The target is UPF0235 protein Acel_0486 from *Acidothermus cellulolyticus*: MRLVIHVRPGSSRATVGGSHNGALIVAVREPAEHGRATDAALAAVAQAFGVPKSQVRLVSGATSRRKIIDVIDGDPVRLAELLAR

The starting binder is a nanobody; both chains are numbered sequentially as shown: EVQLVESGGGLVQPGGSLRLSCAASGRTSSTYAMAWFRQAPGQEREFVAGINLKDGSTLYADSVRGRFTNSRDNSKNTLYLQMNSLRAEDTAVYYCAAQNYEVDVVIPLPLIYVYWGQGTLVTVSS

A model of the two together, with the target as the first chain:
Amino acid sequence: MRLVIHVRPGSSRATVGGSHNGALIVAVREPAEHGRATDAALAAVAQAFGVPKSQVRLVSGATSRRKIIDVIDGDPVRLAELLAR
Amino acid sequence: EVQLVESGGGLVQPGGSLRLSCAASGRTSSTYAMAWFRQAPGQEREFVAGINLKDGSTLYADSVRGRFTNSRDNSKNTLYLQMNSLRAEDTAVYYCAAQNYEVDVVIPLPLIYVYWGQGTLVTVSS
């Protein structure tokens, strides 16, 4: 399942939920440096979907807050719940 | 804002056919999927059929697959639901809905759809 996420680095809390311009919001505490926010965002998404981290892959947007990701075996029902927050 | 207007509902005999239309207007460029839901009296809205507007992929509820078909006008702002082999259990108010989240699958859950039409009544009766 491919979806777009909007990463908010340097947040006070790590959260997954809500939407911004058609993207799932992923807030992480890590800064936007050396791929740290990206790695944290992929891990946060894996936890939110209840899948192994290896099943969440960056497709594009390594240097962008707006990223296309693949959630292998991701549940569309869970995505709908996260987006509605 | 996106406005959705359904039309084409009516009374039809079992085994008959009907075509519903959903005209979309407004800021449709940020709409990524459209779907048909239906609601019979005393029931929750249930997913019928949906389409991803970016790649044209479709999803049908098991109860309608093989009988109902989506099609599009060349403008891509009007969707049609061709309903064939209609049954009494297809009687419901049919709603068109749209979502603005970018995902490559049709999501069959009402809570993700931001925009809704007024509904059009389909009655299948002898």

The structures and the verdicts on binding below are all computed predictions of interface quality, and no experiment stands behind them.

## Design 1: I112V

I112 sits in the nanobody's third CDR loop (CDR3), where it packed against A80 and L83, two helical residues of the target. The substitution to valine kept the side chain greasy and branched but made it one carbon shorter.

Predicted affinity was essentially unchanged, so the starting design remained the reference. V112 still rested on A80 but no longer reached L83. The loss of that contact probably mattered little because the shorter side chain still covered the alanine.

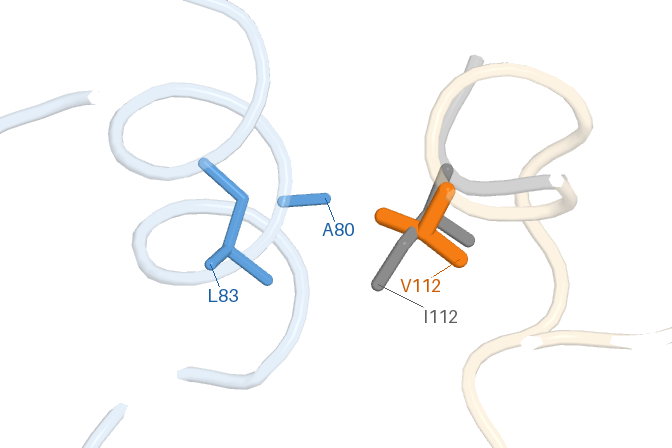
Close-up of I112V, with the old side chain gray, the new one orange, and target residues A80 and L83 blue. These views use one predicted model apiece and draw its polar contacts as dashes; the text follows the consensus of the predictions, so the two can differ.

## Design 2: L109I

L109, also in CDR3, lay against the target's helical V77. Isoleucine has the same number of carbons as leucine, but it branches closer to the backbone.

In silico, this design and the reference came out level, and the reference stayed as it was. I109 kept V77 and added a contact with A80. The extra contact brought no predicted gain, perhaps because one hydrophobic side chain had simply replaced another of equal size.

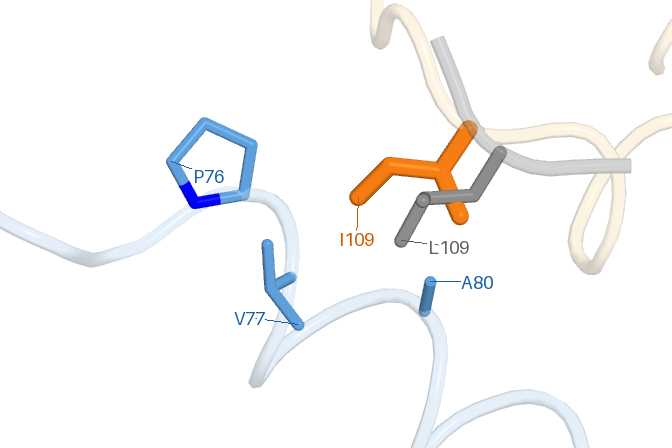
Close-up of L109I, with target residues P76, V77 and A80.

## Design 3: V103R

V103 is a small hydrophobic CDR3 residue that nestled among the target's M1 and L3, on a strand, and L79, on a helix. Arginine put a long, positively charged side chain in its place.

The substitution was predicted to impair binding severely, and it was not kept. The model could not place R103 dependably, so there are no new contacts to read. A likely reason is that a charged group is poorly suited to a pocket lined by methionine and leucines.

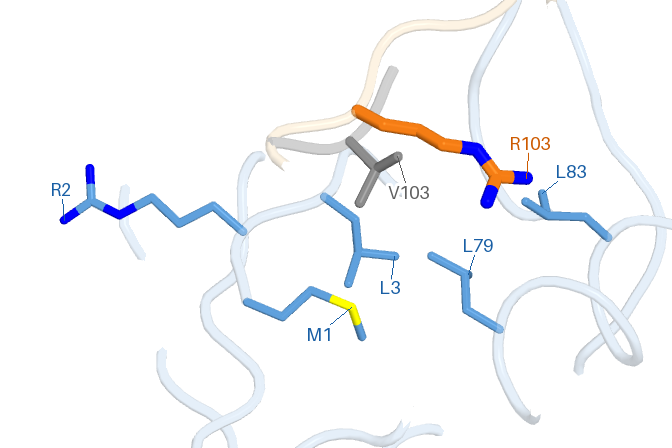
Close-up of V103R, laid onto the earlier design's pose, with target residues M1, R2, L3, L79 and L83.

## Design 4: N100R + Y101K

Two neighboring CDR3 residues changed together. N100 made only slight contact with the target's loop residue G22. Y101 did more, its aromatic ring lying against S19, G22 and L83. Both replacements were long and positively charged.

Computed binding went down sharply, and the reference stood. Neither new side chain had a dependable position. The loss of the tyrosine ring may be the cause, but this design alone cannot separate the two substitutions.

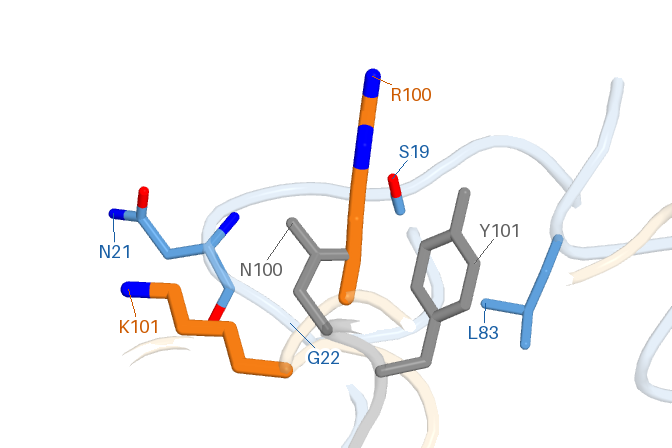
Close-up of N100R + Y101K, laid onto the earlier design's pose, with target residues S19, N21, G22 and L83.

## Design 5: L111V

L111 is a CDR3 residue that packed on the target's A80 and A84, both helical. Valine trimmed it while keeping it hydrophobic.

This design neither outperformed nor underperformed the reference to any meaningful degree, and L111 was retained. V111 made only light contact with the same two alanines. The prediction seems tolerant of a smaller side chain here as long as it stays nonpolar.

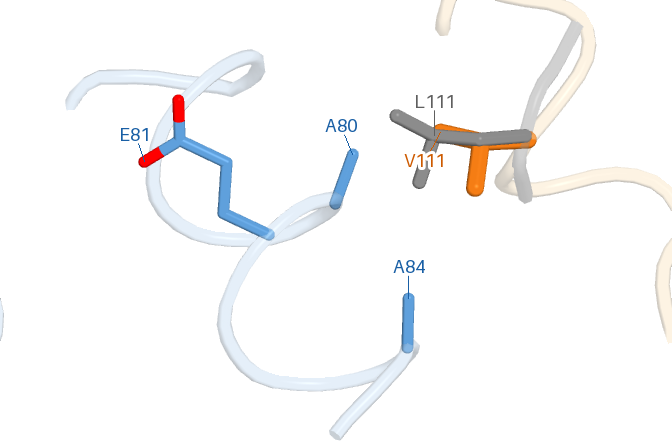
Close-up of L111V, with target residues A80, E81 and A84.

## Design 6: D104A

D104 held on to the target's strand residue R2 in two ways: its backbone hydrogen-bonded with the backbone of R2, and its side chain made another hydrogen bond to that same backbone. It also packed against R2. Alanine cut the side chain back to a single methyl group.

The substitution was predicted to destabilize the complex by a wide margin, so D104 stayed. No reliable placement emerged for A104. Alanine cannot replace the side-chain hydrogen bond, which is the likeliest reason for the drop.

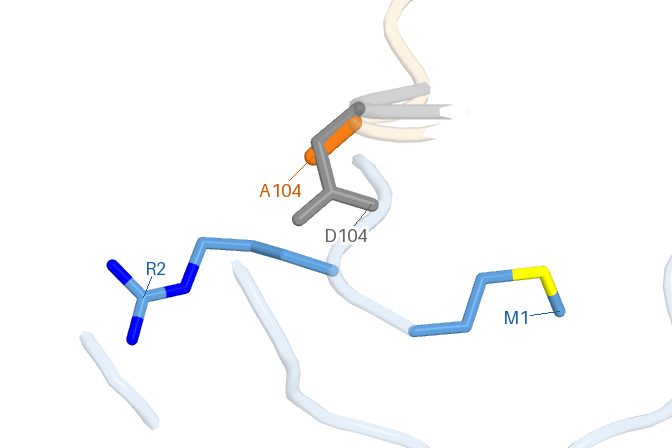
Close-up of D104A, with target residues M1 and R2.

## Design 7: N100R + E102K

N100 appeared again, this time paired with its near neighbor E102. The glutamate's backbone hydrogen-bonded with V4 and G22 of the target, while its side chain packed on V4 and formed a salt bridge with R66. Lysine reversed its charge, and N100 became arginine.

Predicted affinity was higher, and both substitutions were carried into the new reference. R100 still made only slight contact with G22. K102 kept both backbone hydrogen bonds, packed on V4 and G22, and gained a side-chain hydrogen bond to the backbone of N21. It also gave up the salt bridge and sat near R66, a like charge. The new hydrogen bond may have helped outweigh that cost, but the pair was tested only together, so neither substitution can claim the gain.

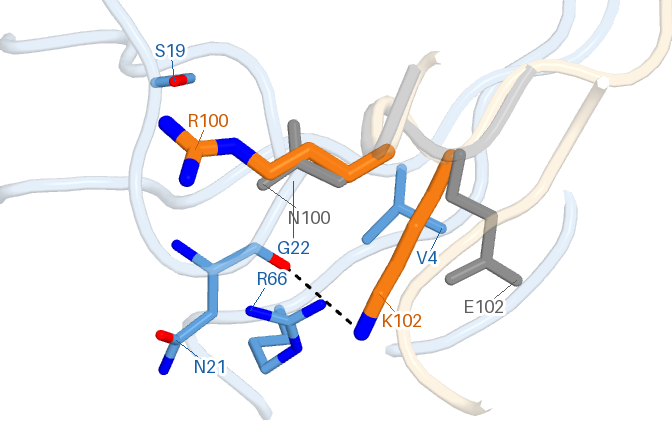
Close-up of N100R + E102K, with target residues V4, S19, N21, G22 and R66.

## Design 8: D104G

With R100 and K102 now in place, D104 still made its backbone and side-chain hydrogen bonds to the backbone of R2. Glycine removed the side chain altogether.

This design underperformed the reference in silico by a large margin and was dropped. G104 could not be positioned with any certainty. As with alanine, the missing side-chain hydrogen bond is the plainest explanation, and glycine's added flexibility could also have hurt.

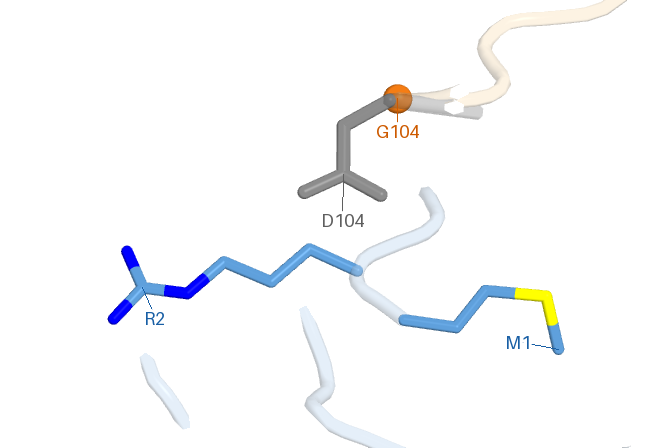
Close-up of D104G, laid onto the earlier design's pose, with target residues M1 and R2.

## Design 9: L111E

In the current reference, L111 packed on the target's A80. Glutamate is similar in length but carries a negative charge.

Computed binding fell steeply, and leucine remained. E111 made no lasting contact with the target. A charged side chain probably gains little from a surface of alanines, whereas the uncharged valine had been tolerated at this position.

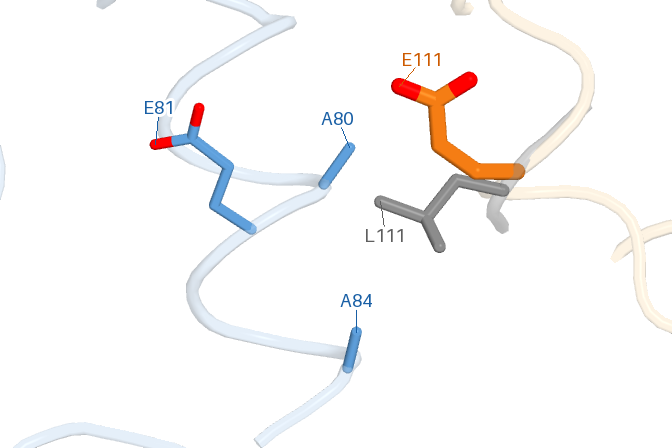
Close-up of L111E, with target residues A80, E81 and A84.

## Design 10: V103L

V103 still packed on M1, L3 and L79 of the target. Leucine was a much gentler swap than arginine: still hydrophobic, just one carbon larger.

Even so, the substitution was predicted to weaken binding greatly, and V103 was kept. L103 touched L3 and L79 but lost M1, and the neighboring K102 lost its hydrogen bond to the backbone of N21. The extra bulk may have disturbed a close fit.

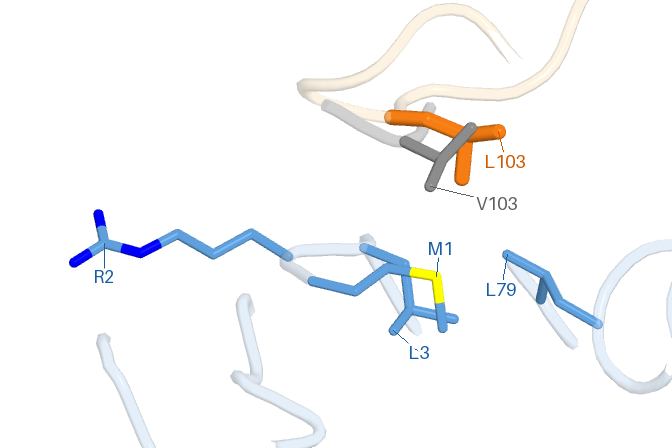
Close-up of V103L, with target residues M1, R2, L3 and L79.

## Design 11: Y101K

This design changed Y101 alone, in a reference that already carried R100. The tyrosine packed on S19, G22 and L83 of the target. Lysine exchanged its aromatic ring for a flexible, charged chain.

A large drop in predicted affinity followed, and Y101 stayed. K101 had no dependable position. The result shows that losing the tyrosine is enough to do the damage with R100 present, probably because lysine cannot supply the ring's broad packing surface.

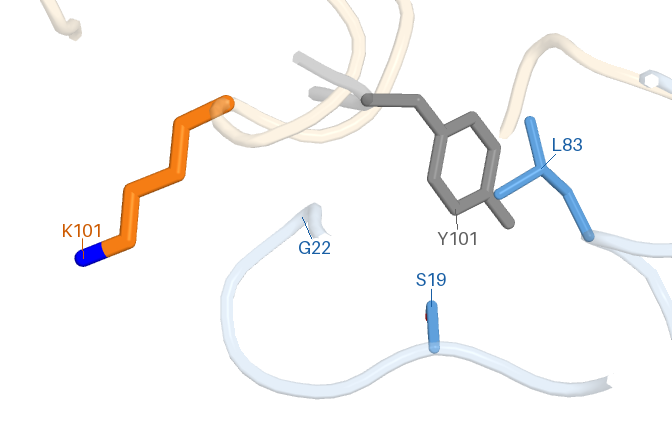
Close-up of Y101K, laid onto the earlier design's pose, with target residues S19, G22 and L83.

## Design 12: D104G + L109F

Glycine returned at position 104, where D104 made its hydrogen bonds to R2. Alongside it, L109, which packed on V77 of the target, became the larger, aromatic phenylalanine.

The pair was predicted to destabilize the complex severely, leaving the reference unchanged. Neither new residue could be placed reliably. D104G alone had already caused a drop of this kind, so it could account for the result, and the effect of F109 remains unknown.

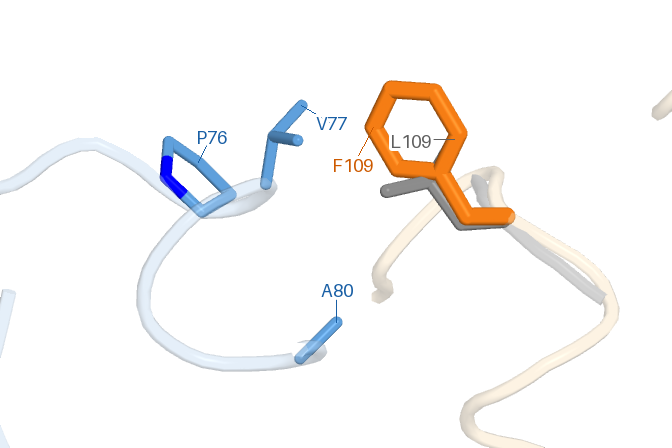
Close-up of L109F from the D104G + L109F design, laid onto the earlier design's pose, with target residues P76, V77 and A80.

## Design 13: L109V

L109 still rested on the target's V77. This time the replacement was valine, one carbon smaller.

The design outperformed the reference in silico, and V109 was carried forward. It kept the contact with V77, while nearby I107 lost its packing on L79. The contacts therefore do not explain the gain, though a smaller side chain may simply fit more easily here.

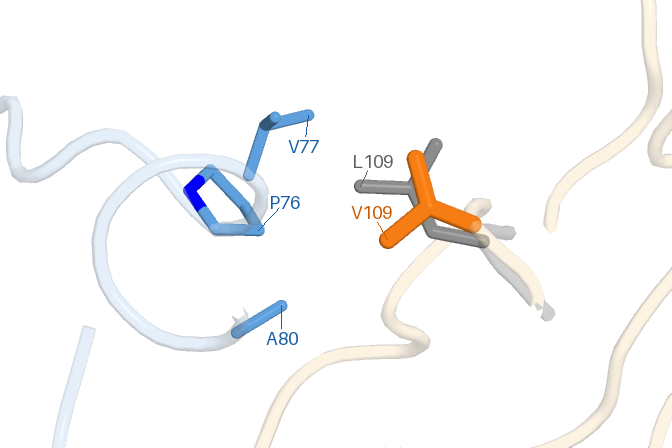
Close-up of L109V, with target residues P76, V77 and A80.

## Design 14: I112V

The first substitution came around again, now with R100, K102 and V109 in the reference. I112 packed on A80 and L83 of the target.

Predicted binding barely moved, and isoleucine was retained. V112 touched the same two residues. With the contacts preserved and the hydrophobic character intact, the small loss of bulk seems to have had little consequence.

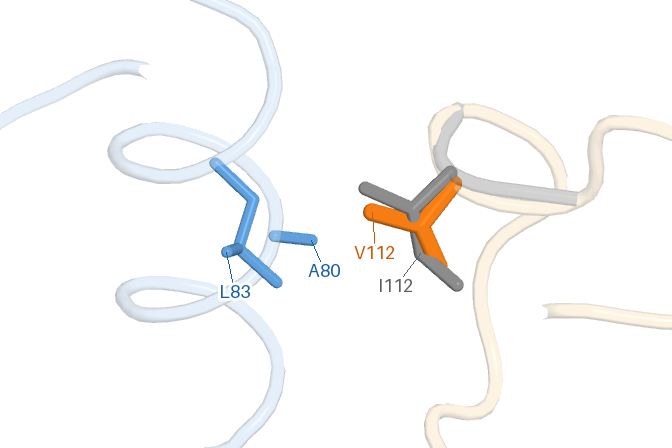
Close-up of I112V in the updated reference, with target residues A80 and L83.

## Design 15: D55S

D55 lies outside CDR3, in the second CDR loop, and had no lasting contact with the target. Serine removed its negative charge and left a small polar side chain.

The substitution was predicted to improve binding, and S55 joined the reference. It made no lasting target contact either, and elsewhere L111 lost its packing on A80. Nothing in the contacts accounts for the gain; any effect would have to be indirect.

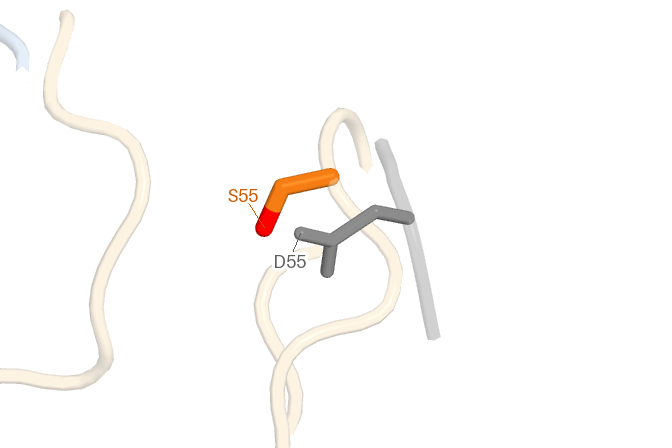
Close-up of D55S, with no target residue near enough to be drawn.

## Design 16: D104T

D104 was still bound to the backbone of R2 through both its own backbone and its side chain. Threonine offered a polar hydroxyl group but no charge.

Computed binding went down heavily, and aspartate stayed. T104 had no trustworthy placement. Since threonine can also form hydrogen bonds, polarity alone appears not to be enough; aspartate's charged carboxylate may be what this position needs.

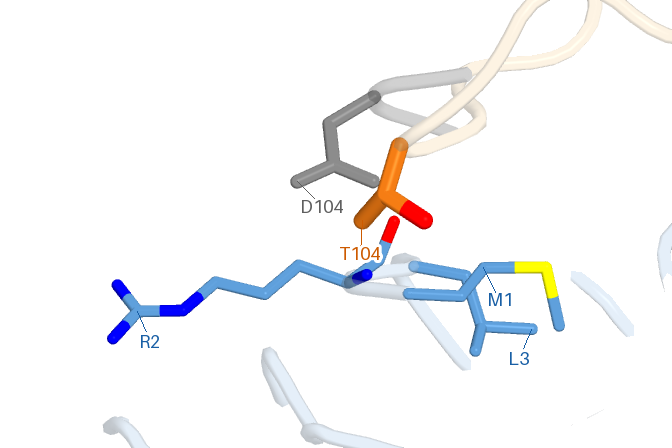
Close-up of D104T, laid onto the earlier design's pose, with target residues M1, R2 and L3.

## Design 17: I112V

The same swap was tried once more, now with S55 also present. In this reference, I112 packed on A80 of the target only.

The prediction again showed no real difference, and I112 stayed. V112 touched both A80 and L83, yet the added contact brought no clear benefit. Across all three backgrounds, the two side chains looked interchangeable.

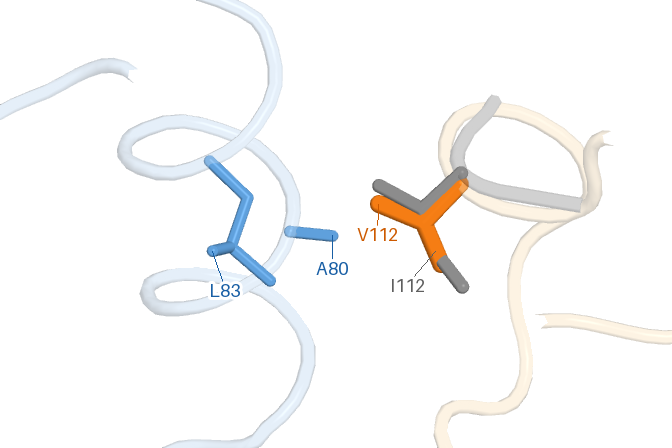
Close-up of I112V in the reference carrying S55, with target residues A80 and L83.

## The final design

The best design overall was the reference left by D55S. It carries D55S, N100R, E102K and L109V, and its predicted affinity is far higher than that of the starting nanobody: EVQLVESGGGLVQPGGSLRLSCAASGRTSSTYAMAWFRQAPGQEREFVAGINLKSGSTLYADSVRGRFTNSRDNSKNTLYLQMNSLRAEDTAVYYCAAQRYKVDVVIPVPLIYVYWGQGTLVTVSS

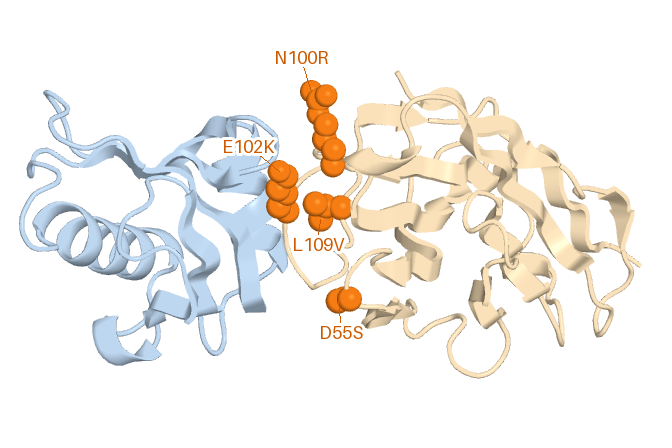
The whole final complex, with the target pale blue, the binder pale orange, and the side chains that differ from the start shown as orange spheres.

## What this target wants from a binder

The predictions favor a CDR3 loop that combines precise polar contacts at one end with modest hydrophobic packing along the rest.

Position 104 looks the most demanding. Aspartate hydrogen-bonds to the backbone of R2, and alanine, glycine and threonine all brought large predicted losses. Position 101 favors tyrosine, whose ring covers S19, G22 and L83; lysine fared badly there. Position 103 favors valine against M1, L3 and L79, since both charged arginine and slightly larger leucine were costly.

Along the helical surface from P76 to A84, small or medium hydrophobic side chains suit best. Valine was predicted to improve position 109, while isoleucine made no difference there and phenylalanine was never tested alone. At 112, isoleucine and valine performed alike. Position 111 accepted leucine or valine but not glutamate, so a negative charge is best avoided there.

Other lessons are less certain. Lysine at 102 with arginine at 100 was favored as a pair, even at the cost of a salt bridge with R66, but their separate contributions are unknown. Serine at 55 was also favored, without a contact to explain it. It is a reminder that a predicted gain can come from a residue that never touches the target.